The target was ferrous iron transport protein A from Bacillota.

Target sequence: MSTQFLNTLRVGESGVVAHVAGERAMCRRLFDLGLVPGTTVTCTAVSPAGDPAAYLIRGAVIALRGRDAAGVRLAEEVWA

Starting minibinder sequence: PPKMDHAFVVKGKTPEEIVELAMEYLEYHVAAAEEARRTGSEESAQNSEDALGFAGFFLYLIRERAKAMQ

A model of the two together, with the target as the first chain:
Amino acid sequence: MSTQFLNTLRVGESGVVAHVAGERAMCRRLFDLGLVPGTTVTCTAVSPAGDPAAYLIRGAVIALRGRDAAGVRLAEEVWA
Amino acid sequence: PPKMDHAFVVKGKTPEEIVELAMEYLEYHVAAAEEARRTGSEESAQNSEDALGFAGFFLYLIRERAKAMQ
Repeated sequence: MSTQFLNTLRVGESGVVAHVAGERAMCRRLFDLGLVPGTTVTCTAVSPAGDPAAYLIRGAVIALRGRDAAGVRLAEEVWA
Repeated sequence: PPKMDHAFVVKGKTPEEIVELAMEYLEYHVAAAEEARRTGSEESAQNSEDALGFAGFFLYLIRERAKAMQ
């Protein structure tokens, strides 16, 4: 079955946020950027080093380090 | 100098703005690395590594945009 974390999305893949975990300050930051349960996110680019990566969230593109993206769990269905 | 922010918005920025952002974080990284070396701070070292990662990625995105314009 598909992997369920934001940092596992490949370029062009989308998913729906299910849960955001991690340090309280980072969770608040991600929430302010629109990473809340029910939001659709799409991976738009990945650094050649594999980290960080860019994601489309509510019309904004943000860059996240892999360790921060790993705190975002997605619903089971991921699509391209 | 800007504080380390692990989530950066790049949409809507011009290539010049992204270069300035990368330069700003590079300058911050140099200062933070010097302080970490003096004090042995692991947090400052991690912040410097994060800044380098983002600066490199911003430059990569500029290159990809330039390629798409060819």

All structures and binding outcomes here are predictions drawn from modeled interfaces, not measurements.

## Variant 1: Asp50Gln

Asp50Gln sharply decreased predicted affinity. In the starting design, Asp50 on the binder's second helix formed salt bridges with target Arg65 and Arg67. The glutamine variant could not be placed reliably on the target, probably because a neutral amide is a poor substitute for a carboxylate beside two positive charges. The starting sequence remained the working design.

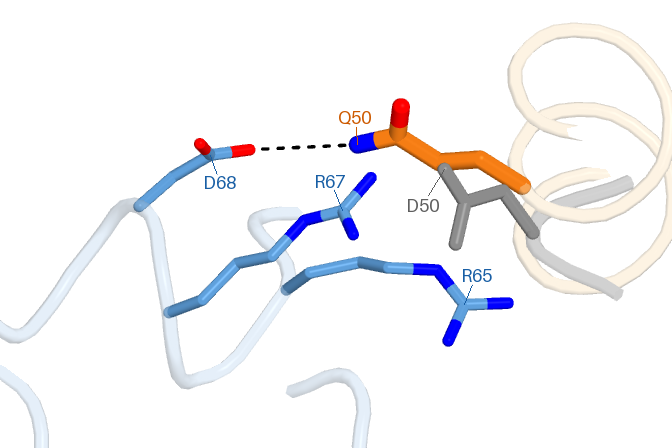
Asp50Gln with target Arg65, Arg67 and Asp68, showing the old side chain in gray, the new one in orange and target residues in blue. Dashes in these pictures mark polar contacts in a single prediction; a bond that most other predictions lack is treated as absent in the text.

## Variant 2: Phe57Asp

Phe57Asp ranked far worse and was dropped. Phe57, also on the second helix, had lain against target Ala45, Val46, Ser47, Pro52, Ala53, Ala54 and Ala63. With aspartate, no dependable binding arrangement emerged. This largely nonpolar patch would offer a charged group little in return for shedding its water.

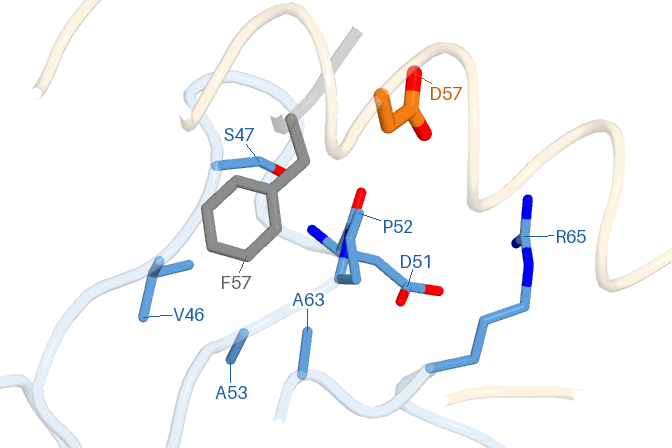
Phe57Asp among target residues including Val46, Ser47, Pro52 and Ala63.

## Variant 3: Lys11Gly

Predicted affinity increased greatly with Lys11Gly, which entered the working design. Lys11, in the binder's N-terminal loop, had touched target Gly59, Ala60 and Val61 and hydrogen bonded to the Gly59 backbone. Glycine instead made a backbone-to-backbone hydrogen bond with Val61. Elsewhere, binder Ala7 gained contact with target Met26, while binder Phe57 lost contact with target Ala63.

Binder residues 8 and 10 already paired with the backbone of this target strand. Removing the lysine may have let the loop settle and extend that pairing.

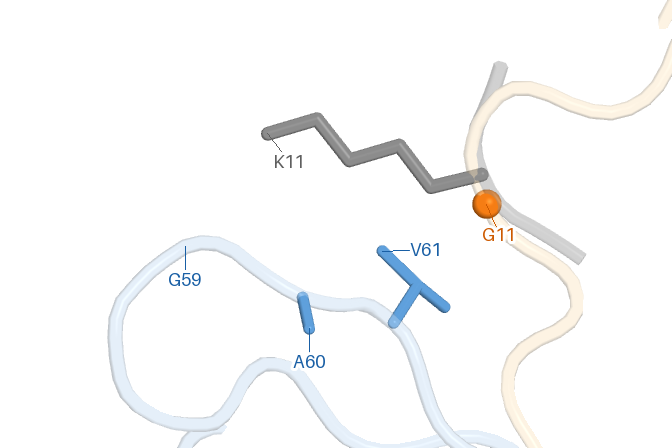
Lys11Gly beside target Gly59, Ala60 and Val61.

## Variant 4: Phe57Gly

Phe57Gly ranked far worse than the new working design and was discarded. It removed the ring that covered the target patch around Val46 and Pro52, and the modeled complex became uncertain. Since glycine adds no charge, the simplest reading of both substitutions at this position was that the large hydrophobic side chain itself mattered.

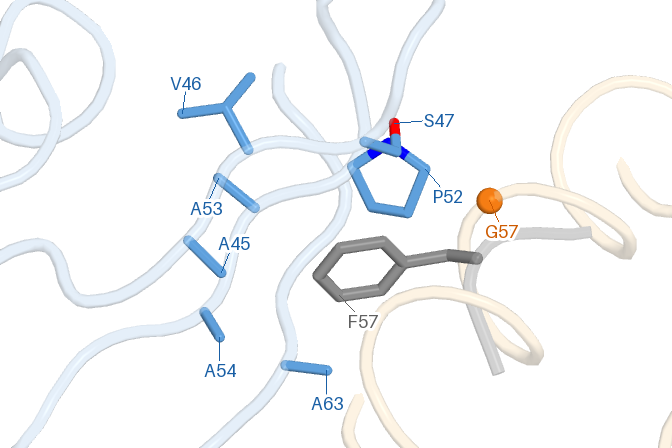
Phe57Gly facing target Ala45 to Ser47, Pro52 to Ala54, and Ala63.

## Variant 5: Phe8Val

Phe8Val brought a large increase in predicted affinity and was carried forward. This loop position kept its backbone hydrogen bond with target Ala63 but stopped packing against it. Meanwhile, binder Phe57 regained its contact with Ala63, and binder Asp50 added packing against target Arg65. Valine favors an extended backbone, and its smaller size may have allowed the helix to sit more snugly.

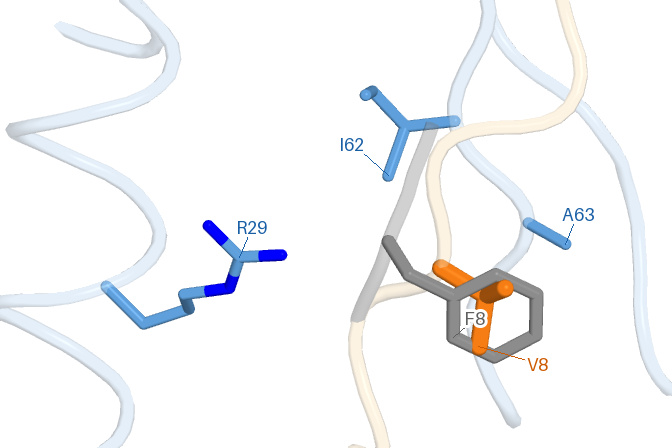
Phe8Val near target Arg29, Ile62 and Ala63.

## Variant 6: Gly11Tyr/Tyr60Phe/Leu61Ile

Together, Gly11Tyr/Tyr60Phe/Leu61Ile ranked worse and were not kept. Tyr11 preserved the backbone bond to target Val61 and added packing against target Ala60 and Val61. On the second helix, Phe60 met target Pro48 as tyrosine had, while Ile61 lost leucine's faint contact with target Ala45. These contacts did not clearly explain the decrease, and no single mutation could be blamed.

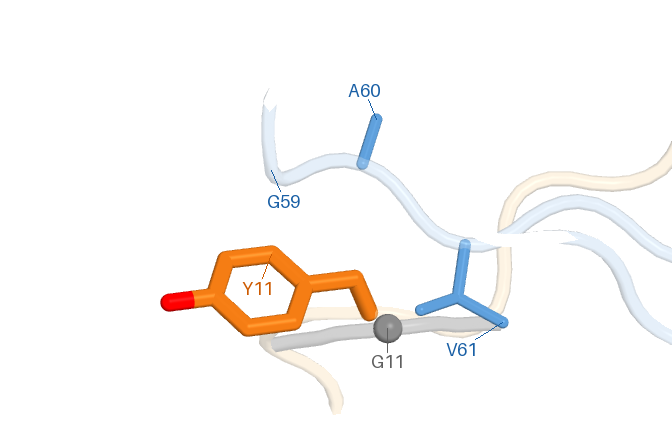
Gly11Tyr beside target Gly59, Ala60 and Val61.

## Variant 7: Val9Ala

Val9Ala left predicted affinity about the same. Val9 in the binder loop had rested against target Ile62, whereas alanine only grazed target Val61 and Ile62. That side-chain packing therefore seemed to contribute little. The working design kept valine.

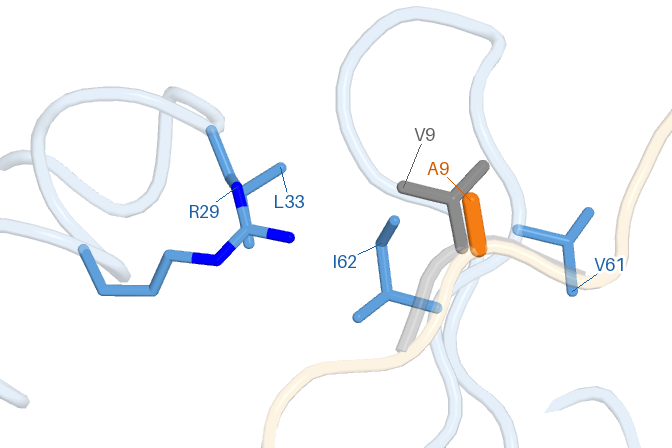
Val9Ala with target Arg29, Leu33, Val61 and Ile62.

## Variant 8: Val9Leu/Asp50His/Tyr60Leu

With Val9Leu/Asp50His/Tyr60Leu, predicted affinity decreased steeply, and the set was rejected. Leu9 still touched target Ile62, and Leu60 still touched target Pro48. His50 lay against target Arg65 but lacked both of aspartate's salt bridges, although binder His6 gained a backbone hydrogen bond with Arg65. The lost charge pairing was a plausible cause, but this variant could not separate the three effects.

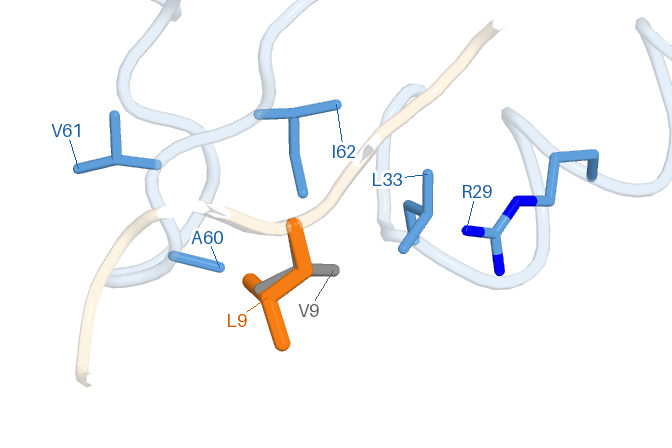
Val9Leu with target Arg29, Leu33 and Ala60 to Ile62.

## Variant 9: Val9Phe/Asp50Glu/Phe54Asp

Val9Phe/Asp50Glu/Phe54Asp ranked far worse and was set aside. Phe9 reached target Leu33 and Ala60 as well as Ile62. Glu50 kept the salt bridge to target Arg67 and the packing against Arg65, but a hydrogen bond involving backbone replaced the Arg65 salt bridge.

On the second helix, Phe54 had covered target Pro52, Ala63, Leu64 and Arg65, and aspartate traded all of this for a salt bridge with Arg65. Losing the aromatic packing may have outweighed the new charge pair, though that change was not tested alone.

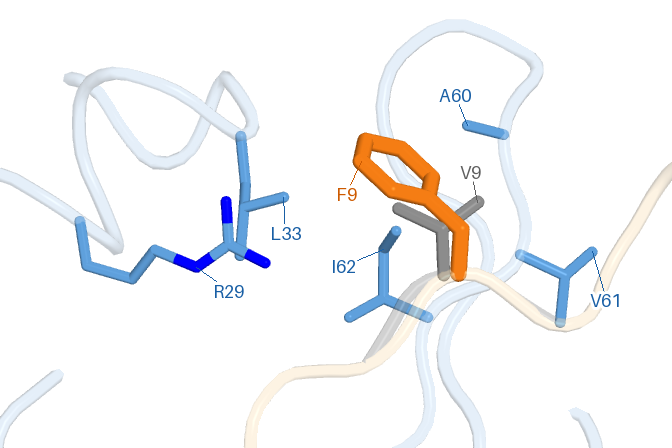
Val9Phe near target residues including Leu33, Ala60 and Ile62.

## Variant 10: Met4Ile

The ranking was essentially unchanged by Met4Ile. Neither side chain made a lasting contact with the target from this spot near the binder's N-terminus, consistent with the neutral result. Met4 stayed.

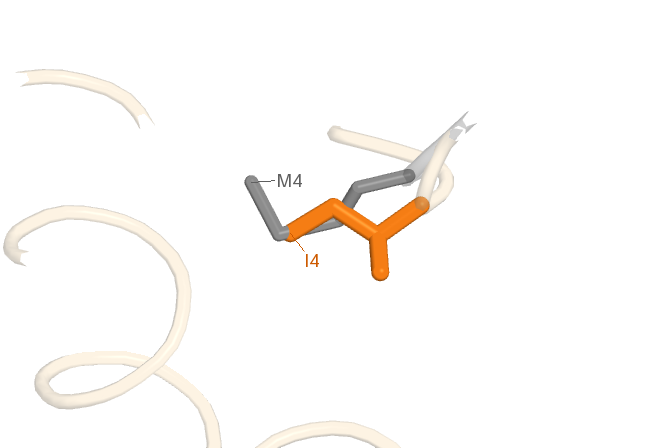
Met4Ile, with no target residue near enough to be drawn.

## Variant 11: Asp50His

On its own, Asp50His decreased predicted affinity, so aspartate was retained. Histidine packed against target Arg65 and hydrogen bonded to it, but the salt bridges to Arg65 and Arg67 were gone. As with glutamine, the ability to hydrogen bond apparently could not replace a negative charge.

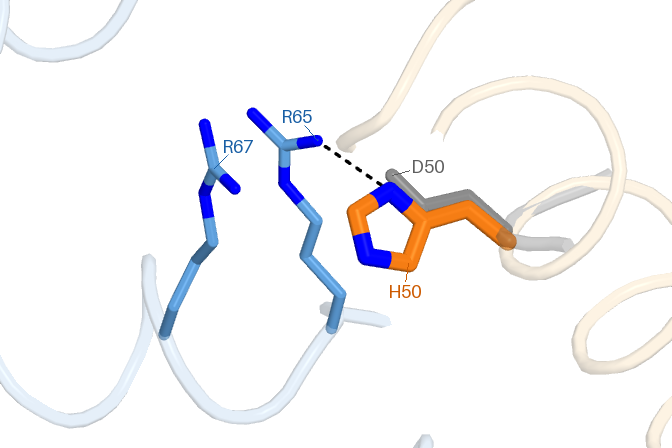
Asp50His beside target Arg65 and Arg67.

## Variant 12: Val9Leu

Val9Leu alone ranked about level with the working design and was not adopted. Leucine maintained the contact with target Ile62, and binder Asp50 gained a hydrogen bond involving backbone with target Arg65. The steep decrease in variant 8 thus probably came from Asp50His, with a further cost from Tyr60Leu or from combining the mutations.

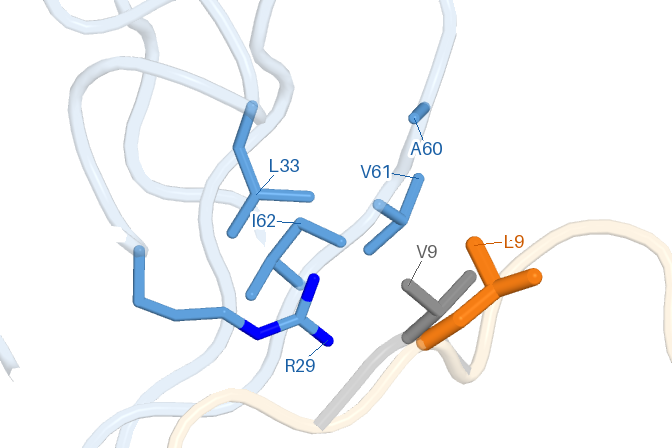
Val9Leu near target residues including Leu33, Val61 and Ile62.

## Variant 13: His6Gln

Predicted affinity held steady with His6Gln. In the binder loop, histidine had only brushed target Met26, Ala63, Leu64, Arg65 and Asp68, while glutamine formed a hydrogen bond with target Arg67. Such a bond competes with water, which may explain the lack of benefit. His6 remained.

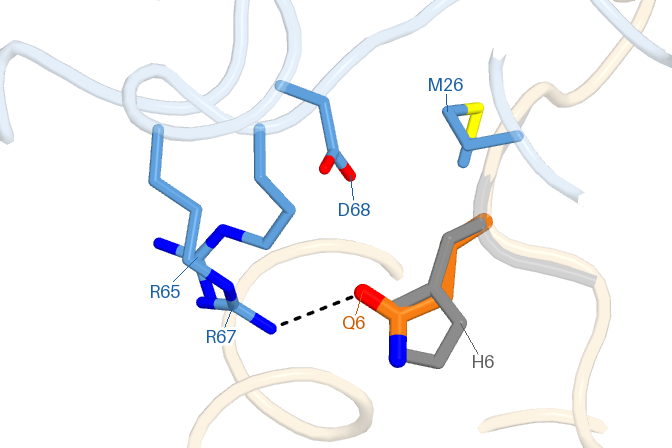
His6Gln with target Met26, Arg65, Arg67 and Asp68.

## Variant 14: Val10Ile/Gln46Glu/Arg63Lys

Val10Ile/Gln46Glu/Arg63Lys made no appreciable difference to the ranking and was not carried forward. Ile10 kept valine's backbone bond and packing with target Val61 and also reached target Ala63. On the second helix, Glu46 turned a packing contact with target Arg67 into a salt bridge, while binder position 63 had no stable contact before or after. The added interactions gave no net gain, though opposing effects could have canceled.

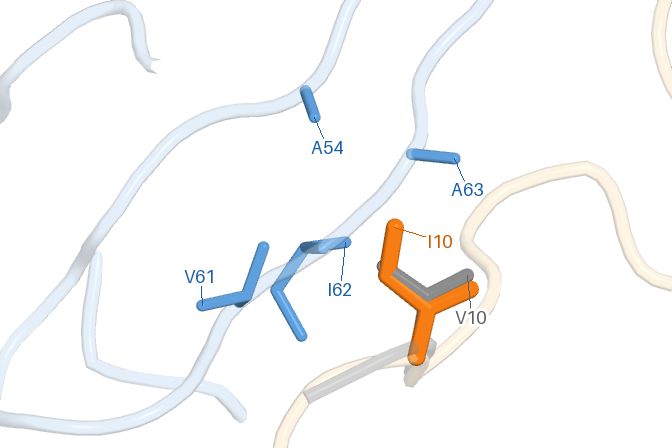
Val10Ile with target Ala54, Val61, Ile62 and Ala63.

## Variant 15: Ala32Tyr/Gly53Ala/Ile62Ala

Ala32Tyr/Gly53Ala/Ile62Ala ranked better and became the working design. Gly53 on the second helix had scarcely reached target Pro52, whereas alanine packed against both Pro52 and Arg65. Binder Phe58 also gained contact with target Ala63. Binder positions 32, on the first helix, and 62, on the second, made no persistent target contact in either form.

Alanine could have filled a small gap and steadied the helix, making Gly53Ala a plausible contributor. It was not isolated, however, and the other two mutations might have acted through the binder's fold.

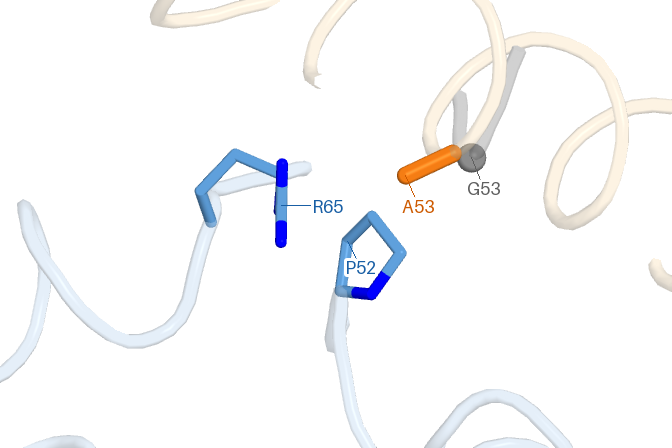
Gly53Ala beside target Pro52 and Arg65.

## Variant 16: Val8Ile/Phe57Ala/Tyr60Leu

Val8Ile/Phe57Ala/Tyr60Leu greatly decreased predicted affinity and was dropped. Beforehand, Val8 had bonded to the backbone of target Ala63, Phe57 had covered the nonpolar patch, and Tyr60 had met target Pro48. The variant's placement was too uncertain to assign new contacts. The result agreed with the earlier losses of the Phe57 ring, although the other mutations may have contributed.

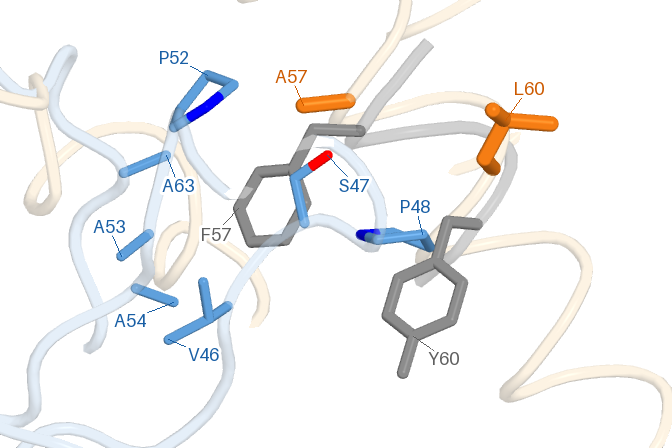
Phe57Ala and Tyr60Leu laid onto the working design's pose, near target residues including Val46, Pro48 and Pro52.

## Variant 17: Ala7Thr/Gln46Glu/Phe54Pro

Ala7Thr/Gln46Glu/Phe54Pro ranked far worse, leaving the working design unchanged. In the loop, Thr7 exchanged alanine's packing and backbone hydrogen bond with target Arg29 for contacts with target Met26, Leu33 and Leu64. Glu46 lost touch with target Arg67. Pro54 retained only target Arg65 among phenylalanine's partners, and binder Asp50 stopped packing against that arginine.

Proline both removes the aromatic ring and tends to disrupt a helix, so it was a likely contributor, but its share could not be separated from the others.

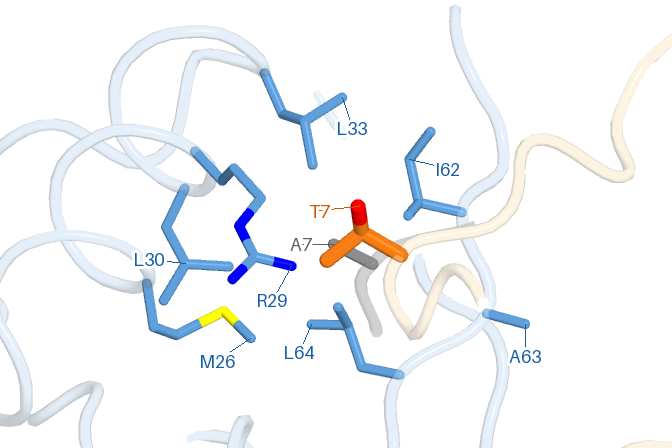
Ala7Thr among target residues including Met26, Arg29, Leu33 and Leu64.

## The final design and what the target favored

The best design overall was variant 15, which carried Phe8Val/Lys11Gly/Ala32Tyr/Gly53Ala/Ile62Ala. It ranked far better than the start, and its interface was modeled with confidence.

Final sequence: PPKMDHAVVVGGKTPEEIVELAMEYLEYHVAYAEEARRTGSEESAQNSEDALAFAGFFLYLARERAKAMQ

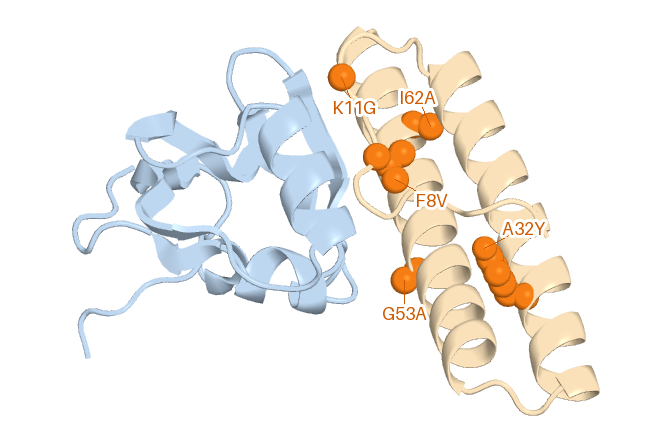
The whole final complex, with the target in pale blue, the binder in pale orange and side chains that differ from the start as orange spheres.

The predictions favored a binder loop that paired its backbone with the target strand, through binder positions 8, 10 and 11 and target Val61 and Ala63. Valine was preferred to phenylalanine at 8, and glycine to lysine at 11, with Ala7 lying against target Arg29. Binder positions 4, 6 and 9 tolerated the single substitutions tried but gained nothing from them.

On the second helix, the predictions favored negatively charged Asp50 facing target Arg65 and Arg67, and aromatic Phe54 and Phe57 over the surface around target Pro52 and Ala63. Binder Ala53, Phe58 and Tyr60 completed this face. Support was firmest for Asp50 and Phe57, which were mutated individually. The changes to avoid, by these predictions, were neutralizing position 50, placing a small or charged residue at 57 and, less certainly, putting aspartate or proline at 54.